The target was a histidine phosphatase from Schaalia: MAARIGSADIAVHSAARRTTQTFERVRARLAVGQHWADKGLYYADTEDVIALARAFDPGAASALIVGHEPTMSATGHYLAREGDRNLIGWGIPTATAIVLAFDGPWEGLGEEGCRVRDILLNDPAL

The starting nanobody, numbered sequentially, was: DVQLQASGGGSVQAGGSLRLSCVASQNNIKNDVVGWYRQVPGSQRERVALIVFDNINYAGSVEGRFTISRDNAKNSIYLQMNNLKPEDSAVYYCRADRRGIYWGQGTQVTVSS

Structure prediction before any mutation:
């Protein structure tokens, strides 16, 4: 994971036990700046996750969000450019990370604005 | 769509207090990411305070002096500003986002020494 992503300036995870444990495993391998748990991620839909991301500090170059299915997969699919969307299928197994890249500020994050950079299946940290 | 109406600005001497209000219409904002930003002429709009789900974030320059709150029954968000300083003078804008970012029209805050 860290060799492909580098670092996360911001990380947010839901307050659920599983997502907290996943975040701690990820943090052991990835440099993380500011991070927090957020109970709202448990009930978030795609629109909520994207609004969270649009609110990230403009100075942050990267971020990690650890949440729940199907919302995380749906969010990844919504943000991915049409040509990349087939890489993100419904029913993605747990322990999967979707890595997206986009140009522009966090406030500009929206539909089809990202390229799928990587999909990490069965990662031990997840 | 959401329409946001900001109010409560005015002139106050340093050390004083003001309370800004922002009322939403057309749609409720109870599930939105909401907050307050400010801008002085010639500068970029800067974040002052934000409510994101269960978390409240403040700019370092206002932490301990400003308090953001929301009242979902009134479809409103507020900014209580205490111990105001001349550098707090700006136009203050409320913001709401869930299906897109919406801004209020702004309310002027002027703090004199």
């Amino acid at each position: 994971m860290a060799a492909r992503i580098g670092s996360a300036d911001i990380a947010v995870h839901s307050a659920a036990r599983r997502t907290t444990q996943t975040f701690e495993r990820v943090r052991a391998r990835l440099a993380v700046g500011q991070h927090w748990a957020d109970k709202g991620l448990y009930y978030a839909d795609t629109e909520d996750v994207i609004a969270l991301a649009r609110a990230f500090d403009p100075g942050a170059a990267s971020a990690l969000i650890v949440g729940h299915e199907p919302t995380m997969s749906a969010t990844g699919h919504y943000l991915a450019r049409e040509g990349d969307r087939n890489l993100i299928g419904w029913g993605i197994p747990t322990a999967t990370a979707i890595v997206l890249a986009f140009d522009g500020p966090w406030e500009g994050l929206g539909e089809e604005g990202c390229r799928v950079r990587d999909i990490l299946l069965n990662d031990p940290a997840l | 769509d959401v329409q946001l109406q900001a109010s409560g600005g005015g002139s106050v001497q340093a050390g004083g207090s003001l309370r800004l209000s922002c009322v939403a219409s057309q749609n409720n904002i109870k599930n939105d990411v909401v907050g307050w930003y400010r801008q002085v002429p010639g500068s970029q709009r800067e974040r002052v305070a934000l409510i994101v789900f269960d978390n409240i974030n403040y700019a370092g320059s206002v932490e301990g002096r400003f308090t953001i709150s929301r009242d979902n029954a009134k479809n409103s968000i507020y900014l209580q500003m205490n111990n105001l300083k001349p550098e707090d003078s700006a136009v203050y804008y409320c913001r709401a986002d869930r299906r897109g970012i919406y801004w209020g029209q702004g309310t002027q805050v002027t703090v004199s020494s």

All structures and effects were computed rather than measured, with each outcome drawn from comparing predicted interfaces.

Predicted affinity after N55D, R98K and G100Y stood far below that of the starting nanobody, which remained the parent sequence. Binder N55 had rested against target W36 and hydrogen-bonded to D38, R98 had formed salt bridges with target D45, E47 and D48, and G100 had grazed target R54. The candidate could not be placed reliably, and no single change could be blamed.

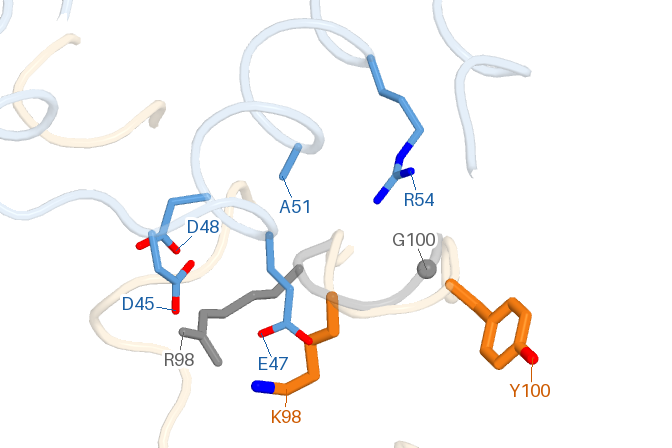
R98K and G100Y are overlaid on the parent pose near target D45, E47, D48 and R54, with old side chains gray, new ones orange and target residues blue. Each close-up shows one of several predicted models, with close polar atoms joined by dashes; the description keeps to bonds found in a majority of the models.

The F53S, D54Y and R99G mutant was expected to bind far less avidly than the parent sequence. Binder F53 had nestled among target D38, G40, L41, D48 and L52, D54 had hydrogen-bonded to the target G40 backbone, and R99 had paired with target E47. No dependable pose emerged, perhaps because hydrophobic bulk and polar links were removed together.

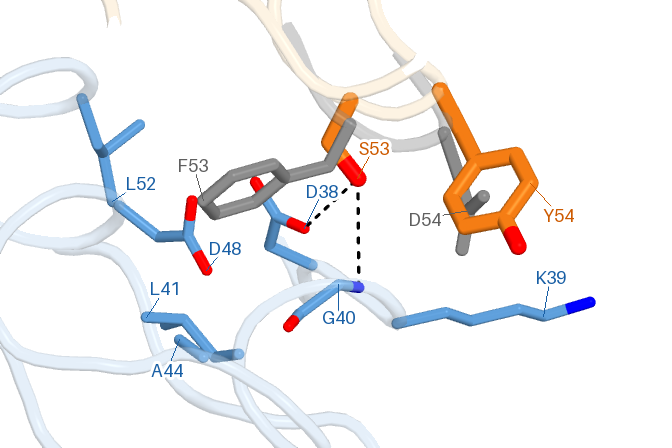
F53S and D54Y are shown with target D38, G40, L41 and L52.

The computed affinity conferred by D97L and R99A trailed that of the parent sequence by a wide margin. Binder D97 and R99 had formed salt bridges with target R54 and E47, respectively. Neither uncharged replacement could do so, and the binding mode became uncertain.

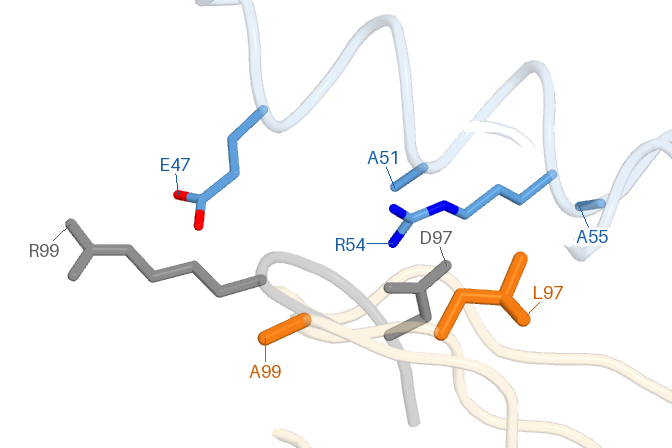
D97L and R99A appear beside target E47, A51 and R54.

Modelled affinity after R95W fell far below that of the parent sequence. Binder R95 had only brushed target R54 and E107, so its contacts did not explain why the candidate lacked a credible pose. The bulky indole may have been hard to accommodate.

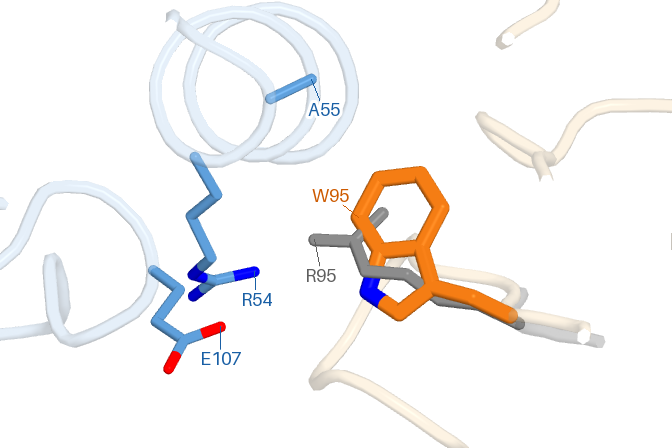
R95W is shown near target R54, A55 and E107.

The F53V mutant was predicted to bind much less avidly than the parent sequence. This change alone left the nanobody without a reliable placement. Short, β-branched valine probably could not reach as far as the phenyl ring had toward target L41 and L52.

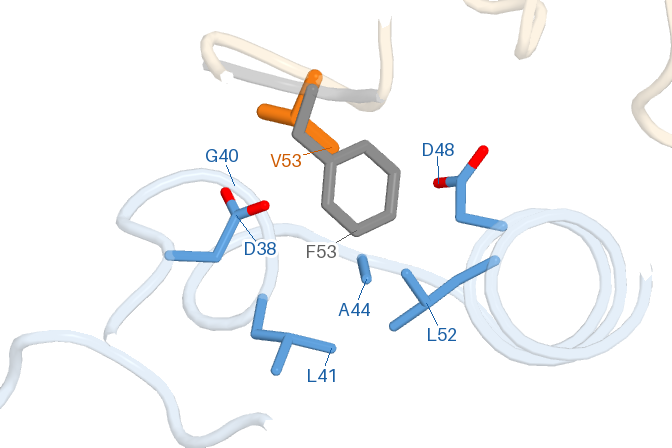
F53V is overlaid on the parent pose among target D38, L41, D48 and L52.

Together, F53Y, R95T and R98N conferred a predicted affinity far behind that of the parent sequence. Tyrosine added a hydroxyl at a partly hydrophobic site, threonine shortened a marginal side chain, and asparagine removed the charge facing target D45, E47 and D48. With no trustworthy pose, their contributions stayed unresolved.

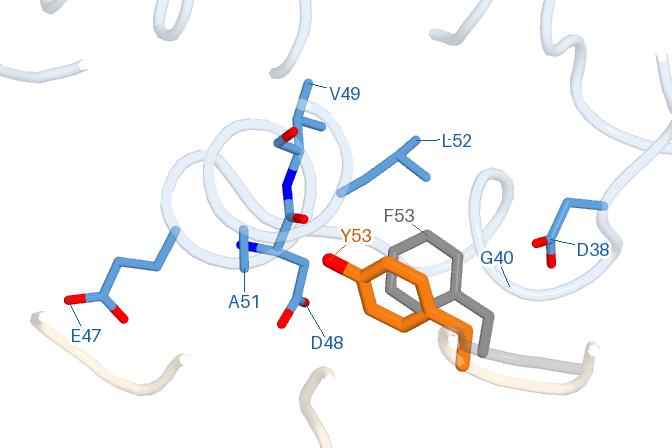
F53Y is laid onto the parent pose near target D38, D48 and L52.

Computed affinity after D97N stood far below that of the parent sequence. Binder D97 had lain against target A51 while pairing with R54. Asparagine preserved its size but yielded no convincing complex, suggesting that the negative charge was what mattered.

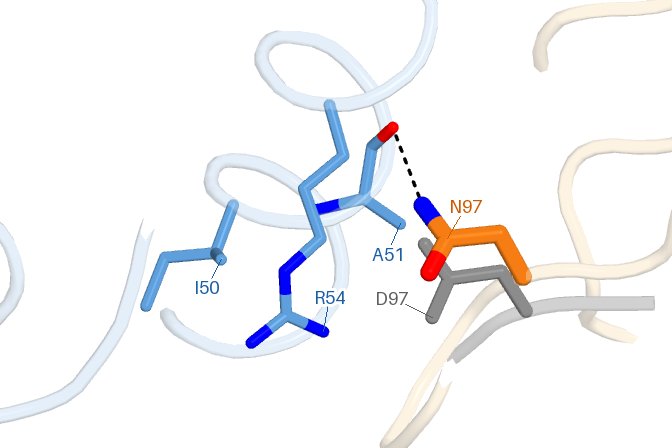
D97N appears with target I50, A51 and R54.

The D97L, R98F and I101V mutant was expected to bind far more weakly than the parent sequence. It gave up the charges facing target R54 and the acidic patch of D45, E47 and D48, and trimmed binder I101, which had leaned on target R54 and E107. Its placement was uncertain, with the lost salt bridges a likely cause.

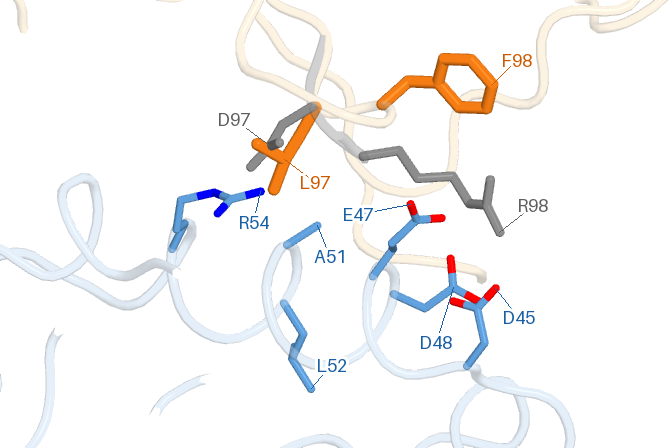
R98F and D97L are overlaid on the parent pose by target D45, E47, D48 and R54.

The predicted affinity conferred by R98K and G100Y roughly equalled that of the parent sequence, which was retained. Binder K98 kept salt bridges to target D45 and D48 and rested against E47, while Y100 found no lasting partner. The first candidate had differed from this one only by N55D, which implicated that change in the earlier loss, plausibly through repulsion from target D38.

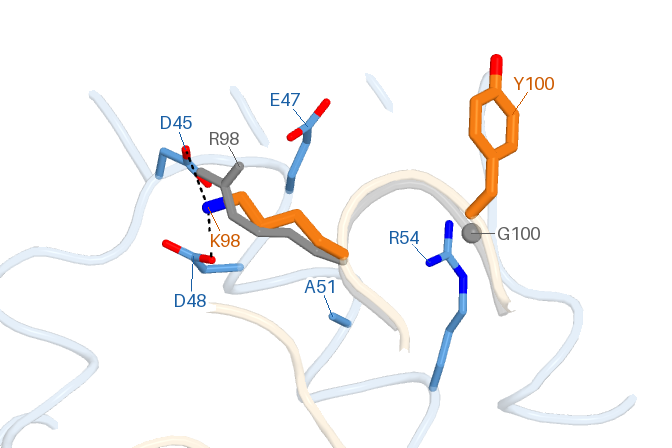
R98K and G100Y are shown with target D45, E47, D48 and R54.

Modelled affinity after D54S and R98K rose above that of the parent sequence, and both changes were carried forward. Binder D54 had bonded to the target G40 backbone but held its negative charge near target D38, whereas neutral S54 hydrogen-bonded to D38. Binder K98 again paired with target D45 and D48. Relief of repulsion was the likeliest explanation, although D54S was not tested alone.

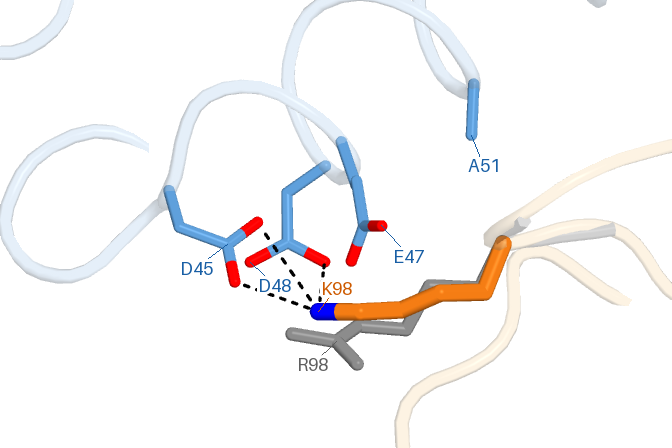
R98K is shown beside target D45, E47 and D48.

The N57K mutant was predicted to bind about as avidly as the new parent sequence and was not kept. Binder N57 had lacked a steady contact, while K57 lay against target W36 and framework R47 gained contact with target D57. These additions brought no evident benefit.

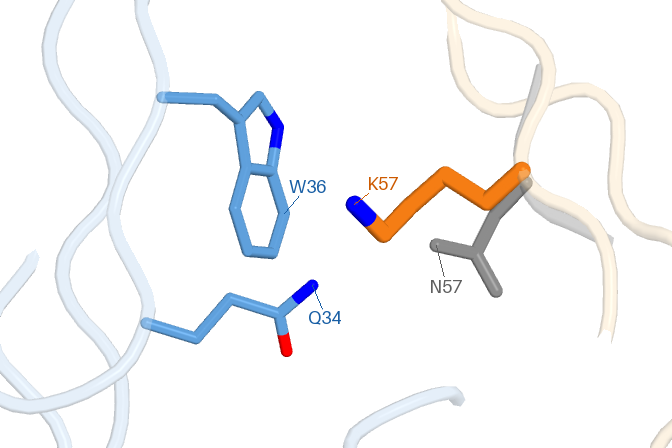
N57K appears near target Q34 and W36.

The computed affinity conferred by K98G trailed far behind that of the parent sequence. Glycine lost the salt bridges to target D45 and D48 and merely skimmed E47. Binder Y37 gained a hydrogen bond and R95 a salt bridge, both to target E107, but these apparently could not replace a cation at the acidic patch. Added loop flexibility may also have contributed.

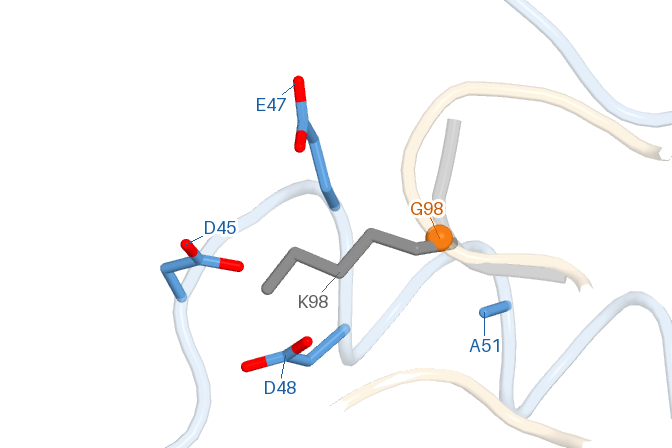
K98G is shown with target D45, E47 and D48.

Predicted affinity after V52L stood above that of the parent sequence, and this candidate took its place. The binder's valine had touched target L52, and the longer leucine kept that contact while also reaching target W36. Binder N55 settled against W36 too. Fuller coverage of this hydrophobic surface probably explained the gain.

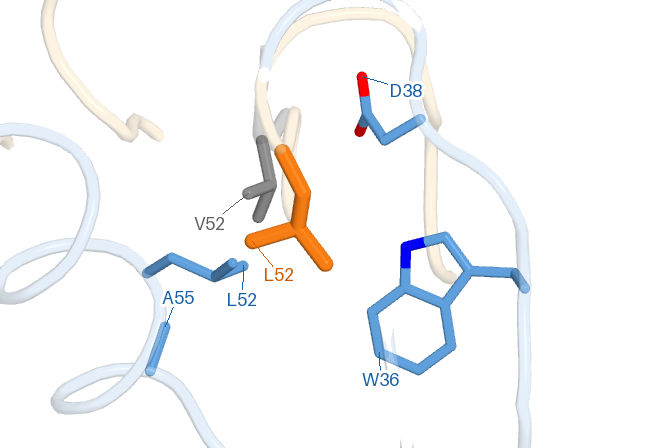
V52L is shown near target W36, D38, L52 and A55.

The D32Y, L52I and G100Y mutant was expected to bind less avidly than the parent sequence. Neither tyrosine engaged the target appreciably, and binder I52 kept target L52 but lost W36, perhaps because isoleucine branches closer to the backbone, as valine does. Binder K98 also lost packing against target D48, while R99 gained a backbone hydrogen bond to target R54.

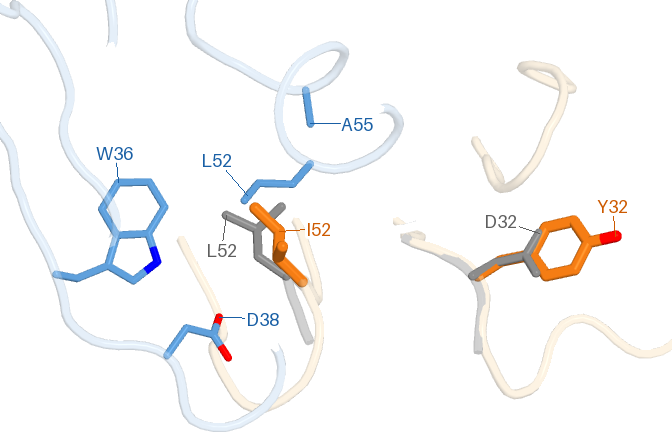
L52I and D32Y appear with target W36, D38 and L52.

F53N with R95M conferred a modelled affinity far short of the parent sequence's. Small, polar asparagine replaced the ring beside target L41 and L52, and methionine could not supply the hydrogen bond that binder R95 by then made to the target R54 backbone. Either loss might have explained why no reliable pose was found.

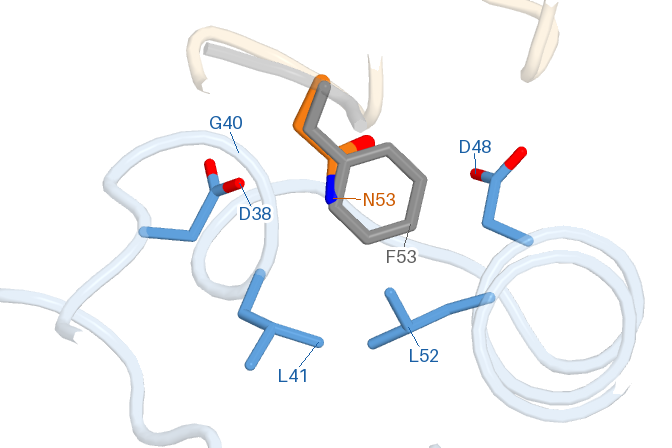
F53N is laid onto the parent pose among target D38, G40, L41, D48 and L52.

Computed affinity after F53L, N55V and N57Q stood above that of the parent sequence, and all three changes were adopted. Binder L53 preserved the ring's contacts and added a backbone hydrogen bond to target D38. V55 kept contact with target W36 and added D38, while Q57 reached W36 where asparagine had only grazed target Q34. Binder R47 and S54 gained hydrogen bonds to the target backbone at A55 and G40, respectively, and R47 met target D57, although K98 lost packing against target D48. Leucine seemingly had the reach that valine lacked at position 53, but the gain belonged to the combination.

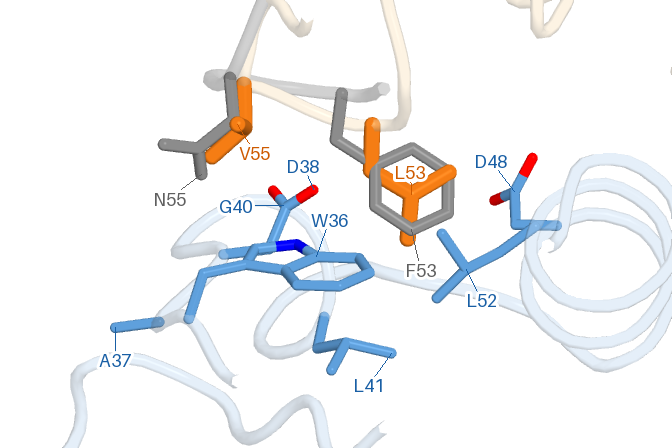
F53L and N55V are shown with target W36, D38, L41 and L52.

The V55T and R99I mutant was predicted to bind much as the parent sequence did and was set aside. Binder T55 stayed against target W36 and gained hydrogen bonds to D38 and the A37 backbone. I99 still touched target E47 but lost the salt bridge. The effects may have cancelled, or both may have been small.

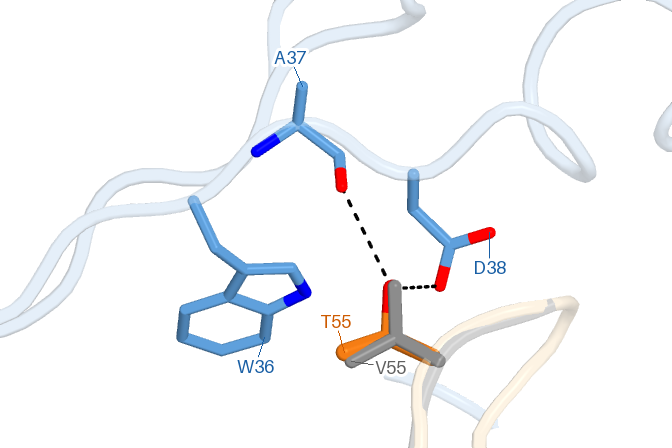
V55T appears beside target W36, A37 and D38.

The best design combined V52L, F53L, D54S, N55V, N57Q and R98K. Its interface was modelled with confidence, and its predicted affinity stood far above that of the starting nanobody. Its sequence was: DVQLQASGGGSVQAGGSLRLSCVASQNNIKNDVVGWYRQVPGSQRERVALILLSVIQYAGSVEGRFTISRDNAKNSIYLQMNNLKPEDSAVYYCRADKRGIYWGQGTQVTVSS

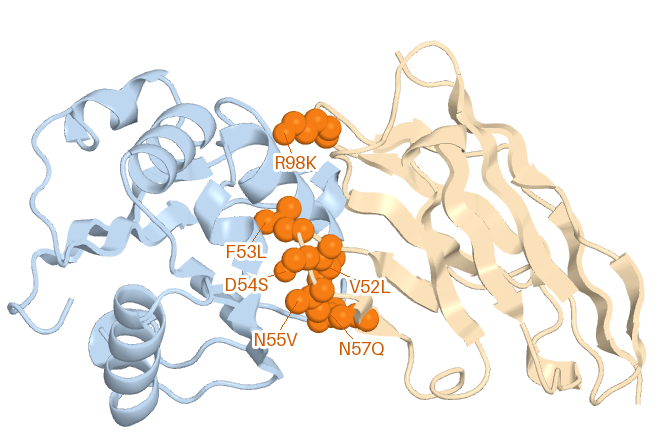
The final complex is shown with the target pale blue, the binder pale orange and side chains that differ from the start as orange spheres.

In the binder's CDR2, the predictions favored leucine at 52 to span target W36 and L52, a sizeable hydrophobic residue such as leucine or phenylalanine at 53, and a small, neutral hydrogen-bond donor at 54 beside target D38. Uncharged residues at 55 and 57 suited the surface around target W36. In CDR3, they favored complementary charges: aspartate at 97 for target R54, and lysine or arginine at 98 for the acidic patch. Binder R95, R99 and I101 remained as supporting contacts, although the charge at 99 could be given up alongside V55T.

The predictions argued against acidic side chains near target D38, short or polar residues at 53, β-branching at 52, tryptophan at 95, and loss of charge at 97 or 98.